A cysteine in a loop, the first of a pair in a metal-binding motif, marked this site on the periplasmic mercury ion-binding protein of Gammaproteobacteria. The binder was an antibody Fv. All structures and outcomes described here came from computation, not from measurement.

The target sequence was: MLYKTVFIALLSLLAGSLTGCGGPVGAEERPASAATETVSLAVENMSCATCPIAVRKALERVDGVRSAQVNFSTKTATVTYNANKTAVSELTEATTNAGFPSAMTSKPPSSERPQ

The starting design was: VH: QVQLPESGPRLVKPSETLSLTCSVSGESISKSVRSDTWIRQHPGKGLEWIGNILNNGSISYSPSLKTRLTISIDTSKNQFYLRLNSATAADTAVYYCARREMYDEPHKDKFYVKEVWGQGTTVTVSS VL: DIVMTQSPLSLPVTPGEPASISCRSSQSVVLIEDLTLLDWYLQKPGQSPQLLIYLASKRASGVPDRFSGSGSGTYFTLKISRVEAEDVGVYYCMQSFQSQYTFGQGTKVEIK

The two are predicted to dock like this:
């Protein structure tokens, strides 16, 4: 599930031959297309009414996160991010360090069934 | 307008179960975080948190009451419940229910909180 | 559990004068850098409690701007810039940082 992120990181290491800047610390490959990815995280420990706000803020502080939306009733966070700047492991680390362990979900959020 | 009347027997015999219902009426905020809480106040004393249930299914109880306490919700009736088994005179108090709704406005880094309390009901545990 | 300690427990006031109530927690109630899980309540005589301040410093809807909350970590203050007669009652701080919420003992504010 993280192969895209690892693959992008490896491409960043090879970017030294491109017109990318050769001077800055932590050379970063300019993406040919927007490397926007979306992931759903299962989030633990949201036992308070303010907890979803804390999870959102923890995710938004990660460089490369474009948006984060927390669904309290399903205990999930949906994160849209620049895969050239960050990876799912950094997202789950950010929520874990804030007190909310998380992991990539193995199943997309289910829709409500019509009655 | 949100209202939270508490209902249940006002006199409970020792060893019996104290049961209360909080009935919530009025509009709810869609996609909000909802916290449904029971609080009590002994005569002449301060507020004591009993427990709550959140709309993600999380339930928390006061440690001193946990072995006797059940909090539950019926979302179809918009009601939540307190059951306290094996009542004693020490359970005599005014019991409050409260609902907090919190809505996080996306992209604006601000949010809205609405909190409504019931009027309170006095429960006496006596022979 | 987190013990909330209020001071003073009784606060006689004169209308028009400022008032200040402190609340100390036995441990930090900061969830993340700018989210402090500390609320203030007022219980007026014969009434249910009402939320005044949430997240340490945010006024609940309809609460006059003469009420302000401040503090961080383990020490918090509720201030009333100019006390009015309707402000009498018992003030409580409460933490919701742990799954077990706890109230302070209450501060009774009354006109002297």

Numbering runs sequentially along each chain, not by an antibody scheme. Binder residues are labelled heavy-chain or light-chain, and the rest belong to the target. C48 lay in a loop with M46, S47 and A49, followed by a helix bearing T50, C51, I53, A54, R56, K57 and R61. F72 and K75 lay nearby. Each trial altered the baseline, the best design so far.

Trial 1 changed V to I at heavy-chain position 33, in CDR-H1, where valine touched A49 and F72. Predicted binding was unaffected. Isoleucine kept both contacts and reached P52, so an extra carbon seemed to fit without adding much.

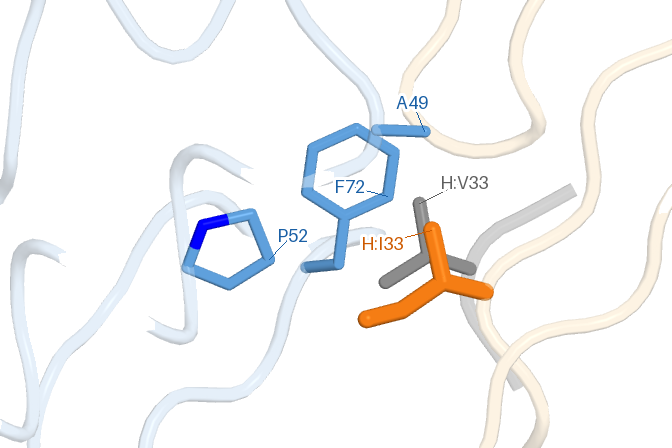
Heavy-chain V to I at position 33 near A49, P52 and F72, with the old side chain gray, the new one orange and target residues blue. Here and below, any dashes link polar atoms that lie close in one sampled model; the description keeps to bonds found in a majority of the models.

Trial 2 changed Y to R at light-chain position 101, in CDR-L3, where tyrosine grazed S47 and C48. The variant was modelled as equivalent to the baseline. Arginine found no lasting partner, suggesting that the ring had contributed little.

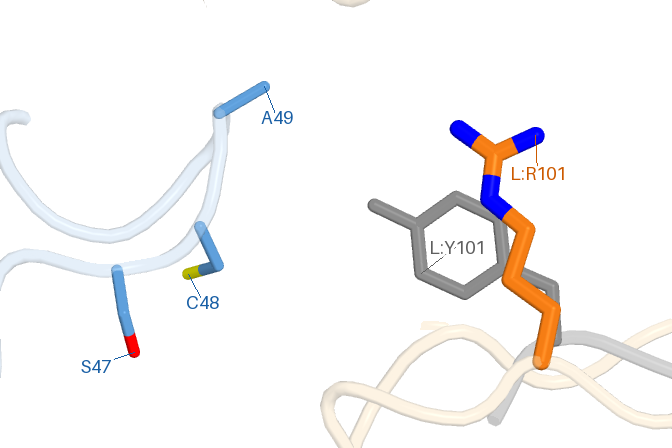
Light-chain Y to R at position 101, with S47, C48 and A49.

Trial 3 changed D to E at light-chain position 34 and L to Q at 35, both in CDR-L1. Aspartate had formed a salt bridge with K57, and leucine had rested against I53, A54 and K57. Once these substitutions were made, the predicted interaction was undermined. Glutamate lost the bridge, and glutamine lost A54. A polar amide may have suited this nonpolar helix face poorly, though either substitution could have been responsible.

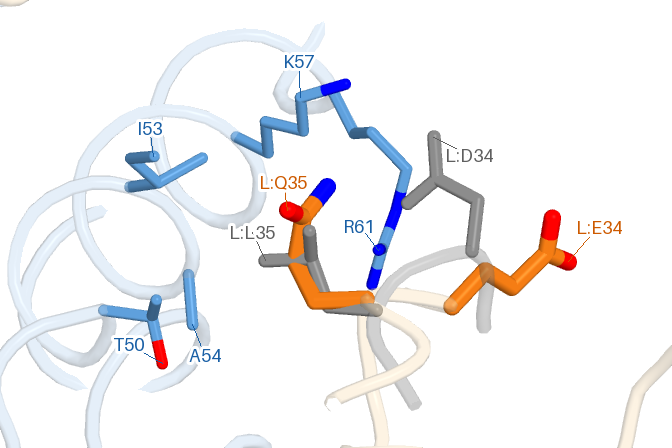
Light-chain D to E at position 34 and L to Q at 35, with T50, I53, A54, K57 and R61.

Trial 4 changed N to Q at heavy-chain position 56, in CDR-H2, and D to W at 104, in CDR-H3. Asparagine had hydrogen-bonded to the M46 backbone and touched F72, S73 and K75, while aspartate had met I53 and paired with R56. This binder was predicted to bind about as strongly as the baseline. The pose shifted: glutamine hydrogen-bonded to the backbone of V70 and F72, and tryptophan lay along I53, K57, E60 and R61. The new contacts may have offset those lost.

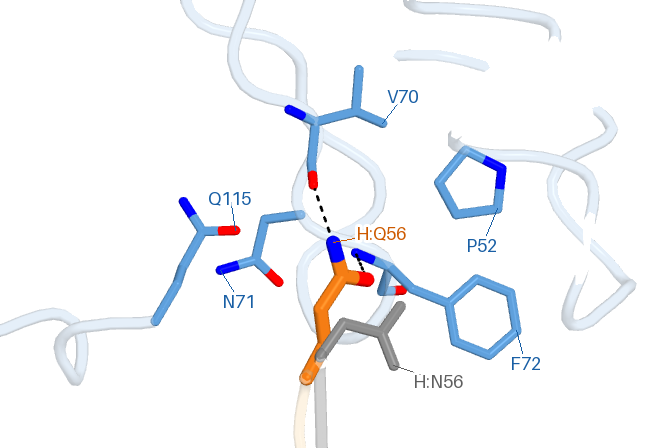
Heavy-chain N to Q at position 56, with P52, V70, N71, F72 and Q115, the old binder overlaid on the new pose.

Trial 5 changed L to Q at light-chain position 35 and S to W at 96, in CDR-L3. Leucine had covered I53, A54 and K57, while serine only brushed C48. Predicted binding suffered. In a shifted pose, tryptophan reached T50, but glutamine retained only I53, and heavy-chain D109 lost its salt bridge to K57. Poorer coverage of the helix was a plausible cause, although the added bulk could also have mattered.

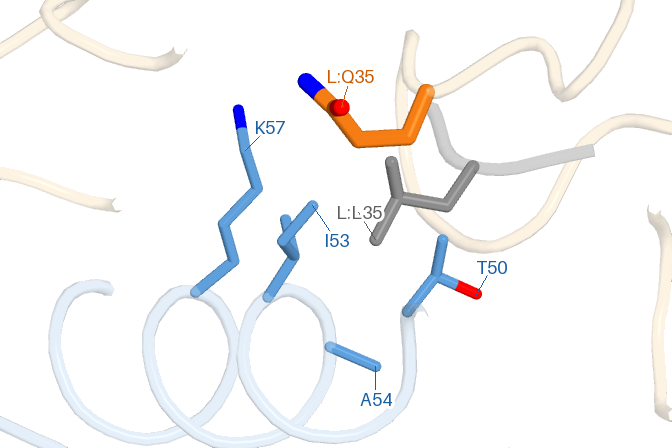
Light-chain L to Q at position 35, with T50, I53, A54 and K57.

Trial 6 changed M to F at heavy-chain position 102, in CDR-H3, where methionine touched T50. The variant behaved like the baseline in the prediction. The ring covered both A49 and T50, while K57 lost its bridges to heavy-chain D109 and light-chain D34. Either the gains balanced the losses, or those bridges were worth little.

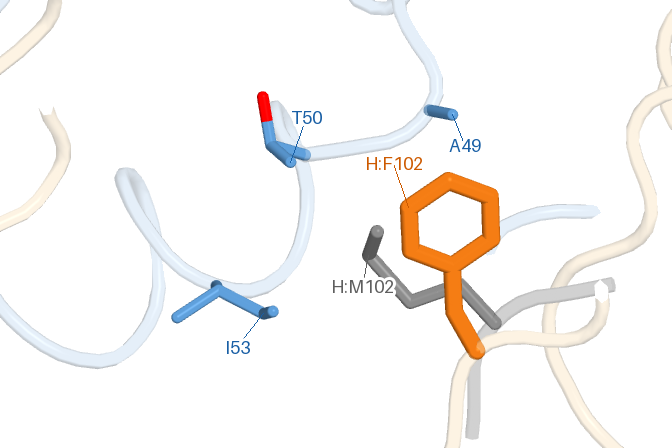
Heavy-chain M to F at position 102, with A49, T50 and I53.

Trial 7 changed L to P at light-chain position 35, the leucine lying against I53, A54 and K57. With this substitution, the modelled interaction weakened. Proline touched only A54, and neighbouring light-chain I32 and L37 lost helix contacts too. Proline has a short reach and constrains the backbone, so it probably disturbed the loop as well as uncovering I53.

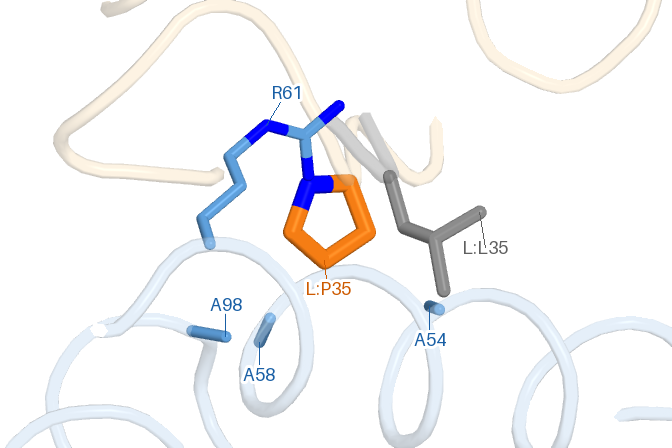
Light-chain L to P at position 35, with A54, A58, R61 and A98, the old binder overlaid on the new pose.

Trial 8 changed S to D at heavy-chain position 58, in CDR-H2, and L to Q at light-chain position 35. Serine had skimmed M46 and S47, and leucine had met I53, A54 and K57. This binder was expected to bind more weakly than the baseline. Aspartate remained marginal, and glutamine kept I53 and A54 but lost K57. As the substitution common to three weaker variants, glutamine was the likelier cause, though it was never tested alone.

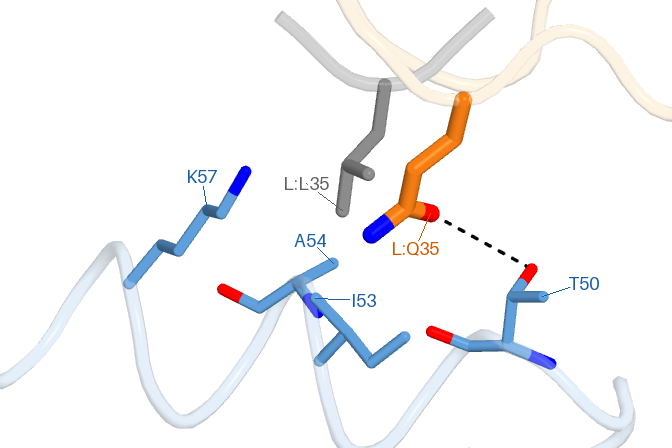
Light-chain L to Q at position 35, with T50, I53, A54 and K57.

Trial 9 changed S to L at heavy-chain position 58 and D to S at light-chain position 34. The serine had lain at the fringe of M46 and S47, and the aspartate had paired with K57. Computed binding was essentially unchanged. Leucine settled against S47, while the new serine made no stable contact. This again suggested that the K57 bridge was dispensable, unless leucine made up for it.

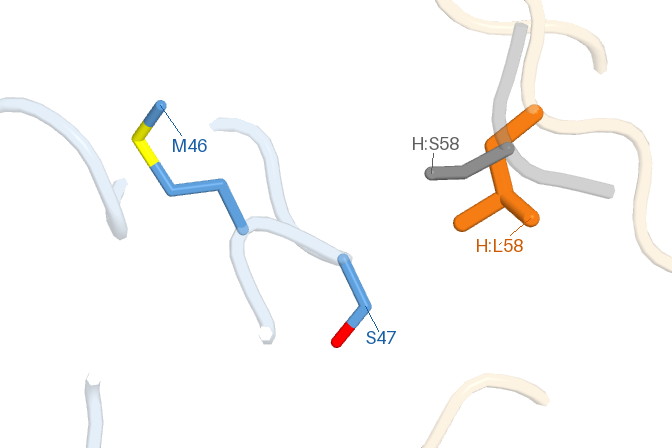
Heavy-chain S to L at position 58, with M46 and S47.

Trial 10 changed N to V at heavy-chain position 56, where asparagine bonded to the M46 backbone and touched F72, S73 and K75. The variant was predicted to match the baseline. Valine kept F72 and S73 but could not make the side-chain hydrogen bond. That bond apparently added little, perhaps because water could replace it.

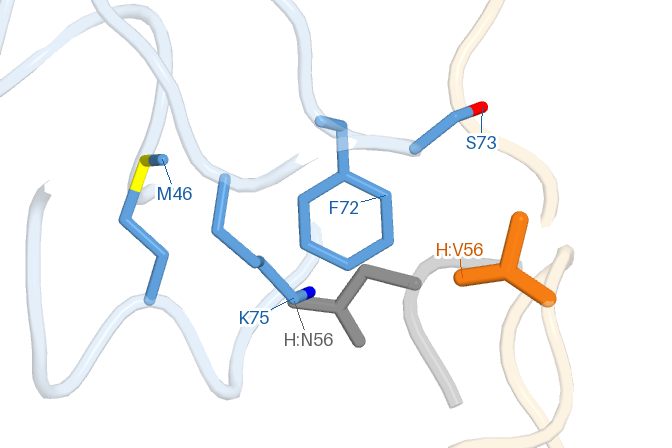
Heavy-chain N to V at position 56, with M46, F72, S73 and K75.

Trial 11 changed L to Y at heavy-chain position 54, in CDR-H2, and L to W at light-chain position 31, in CDR-L1. The first leucine had touched S47, C48 and F72, and the second C51, A54 and F100. Once both were replaced, the predicted interaction was impaired. Tyrosine traded S47 for A49, and tryptophan kept only A54. Large rings may have fitted poorly around the cysteines, but their separate effects were unknown.

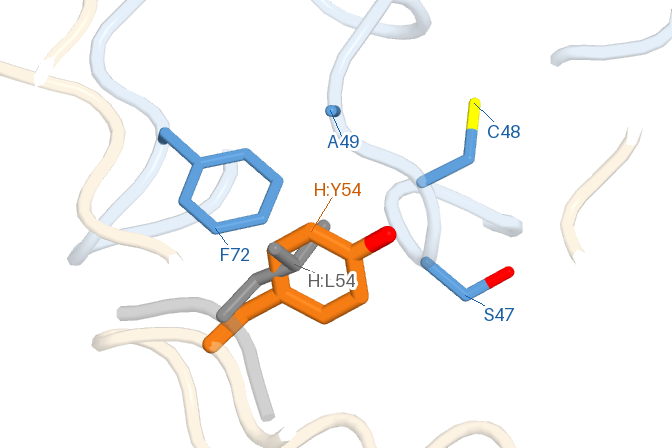
Heavy-chain L to Y at position 54, with S47, C48, A49 and F72, the old binder overlaid on the new pose.

Trial 12 changed V to A at heavy-chain position 113, a CDR-H3 residue without sustained target contact. This binder was predicted to bind more strongly and became the baseline. Alanine did not engage the target either, but heavy-chain M102 moved from T50 to A49, and heavy-chain P106 met R56. Similar contacts had appeared in neutral trials, so they did not explain the gain. The smaller side chain may have let the loop settle differently.

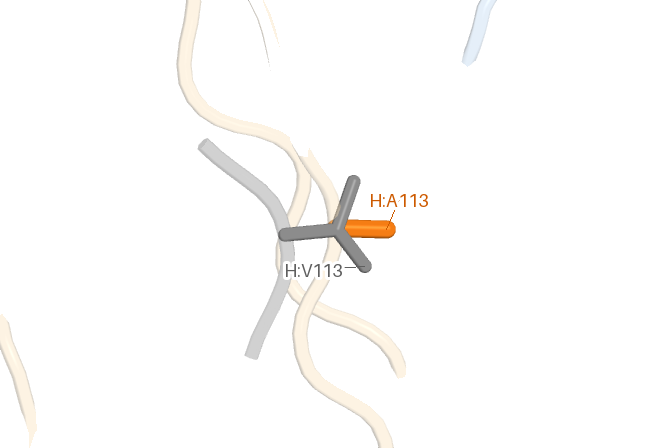
Heavy-chain V to A at position 113, with no target residue near enough to draw.

Trial 13 changed Y to S at heavy-chain position 112, next to that alanine and likewise lacking a regular target partner. Predicted binding held level with the new baseline. Serine also stayed clear of the target, and although contacts with P52 and I53 lapsed elsewhere, the ring seemed unnecessary for the interface.

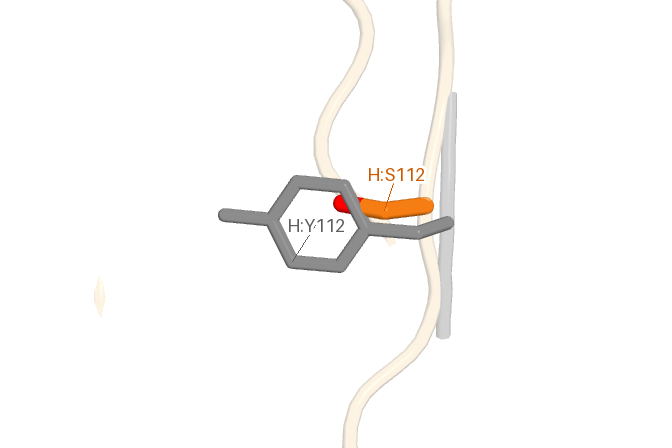
Heavy-chain Y to S at position 112, with no target residue near enough to draw.

Trial 14 changed L to W at light-chain position 35, where leucine now touched T50, I53 and A54. The variant was modelled as a compromised binder. Tryptophan met I53 and K57 but left T50 and A54. Taken with glutamine and proline, this suggested that the position needed leucine's shape as well as its nonpolar character.

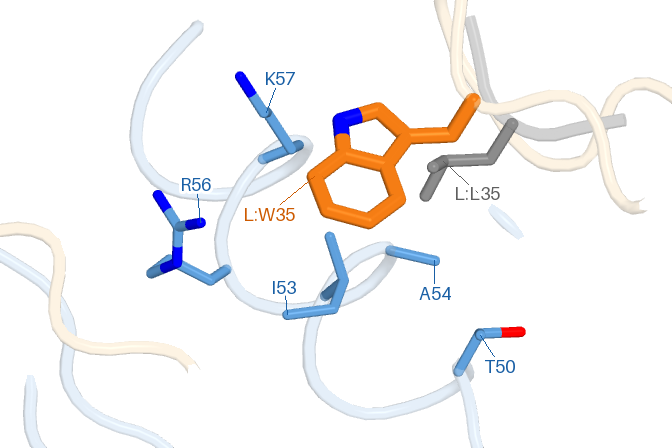
Light-chain L to W at position 35, with T50, I53, A54, R56 and K57.

Trial 15 changed N to S at heavy-chain position 55 and S to D at 58. Asparagine had leaned on F72, and serine had only glanced off M46 and S47. With these substitutions, the predicted interaction was strengthened, and both were carried forward. The new serine barely reached F72 and S73, while aspartate formed a salt bridge with K75. That charge pair was a plausible reason, but the same aspartate had not formed it in trial 8, so it may have depended on the other changes. Neither substitution could be credited alone.

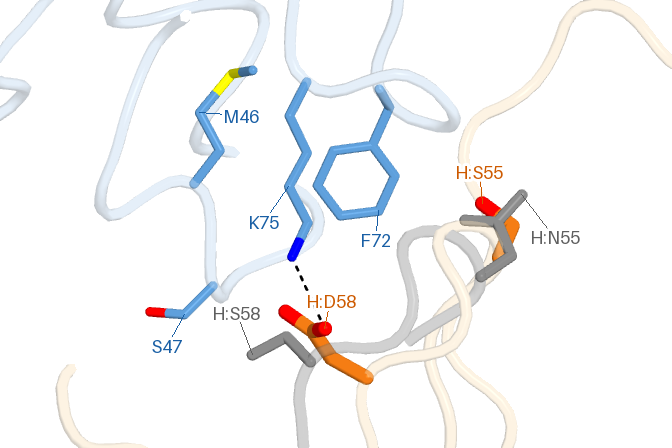
Heavy-chain N to S at position 55 and S to D at 58, with M46, S47, F72 and K75.

Trial 16 changed F to L at light-chain position 97, a CDR-L3 residue with no persistent target contact. This binder was expected to bind about as strongly as the baseline. Leucine made no lasting contact either, which probably explained the indifference.

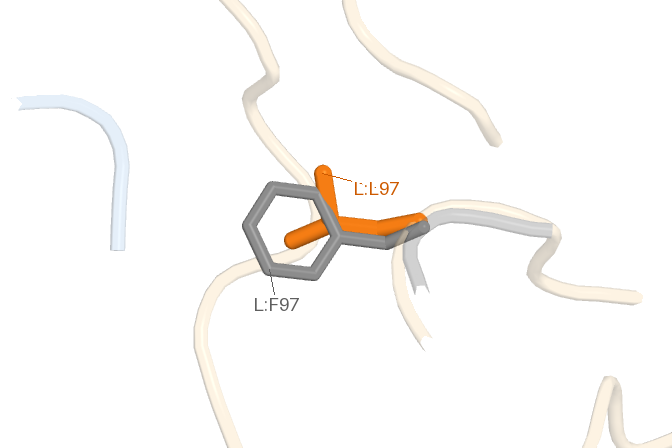
Light-chain F to L at position 97, with no target residue near enough to draw.

The best design came from trial 15 and carried three heavy-chain substitutions: N to S at position 55, S to D at 58 and V to A at 113. Its predicted binding was far better than that of the start, and its interface was modelled with confidence.

The final design was: VH: QVQLPESGPRLVKPSETLSLTCSVSGESISKSVRSDTWIRQHPGKGLEWIGNILSNGDISYSPSLKTRLTISIDTSKNQFYLRLNSATAADTAVYYCARREMYDEPHKDKFYAKEVWGQGTTVTVSS VL: DIVMTQSPLSLPVTPGEPASISCRSSQSVVLIEDLTLLDWYLQKPGQSPQLLIYLASKRASGVPDRFSGSGSGTYFTLKISRVEAEDVGVYYCMQSFQSQYTFGQGTKVEIK

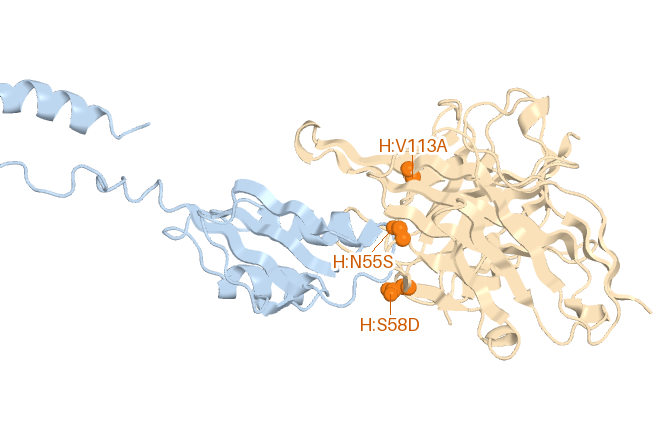
The final complex, with the target pale blue, the binder pale orange and the side chains that differ from the start as orange spheres.

The predictions favored a binder that covered the cysteine loop and helix with moderately sized nonpolar side chains. Light-chain L35, against T50, I53, A54 and K57, was the most sensitive position tested. Light-chain L31 covered C51 and F100, heavy-chain V33 and L54 shared F72, and heavy-chain M102 and F111 met A49 and I53 respectively. Acidic residues faced the basic rim, with heavy-chain D58 paired to K75, heavy-chain D104 to R56 and light-chain E33 to R61, although salt bridges to K57 seemed optional. The predictions also favored alanine at heavy-chain position 113 and serine at 55 alongside the aspartate at 58, while tolerating some variety at 33, 56 and 102. They disfavored proline, tryptophan and probably glutamine at light-chain position 35, as well as large aromatic rings placed together at heavy-chain 54 and light-chain 31.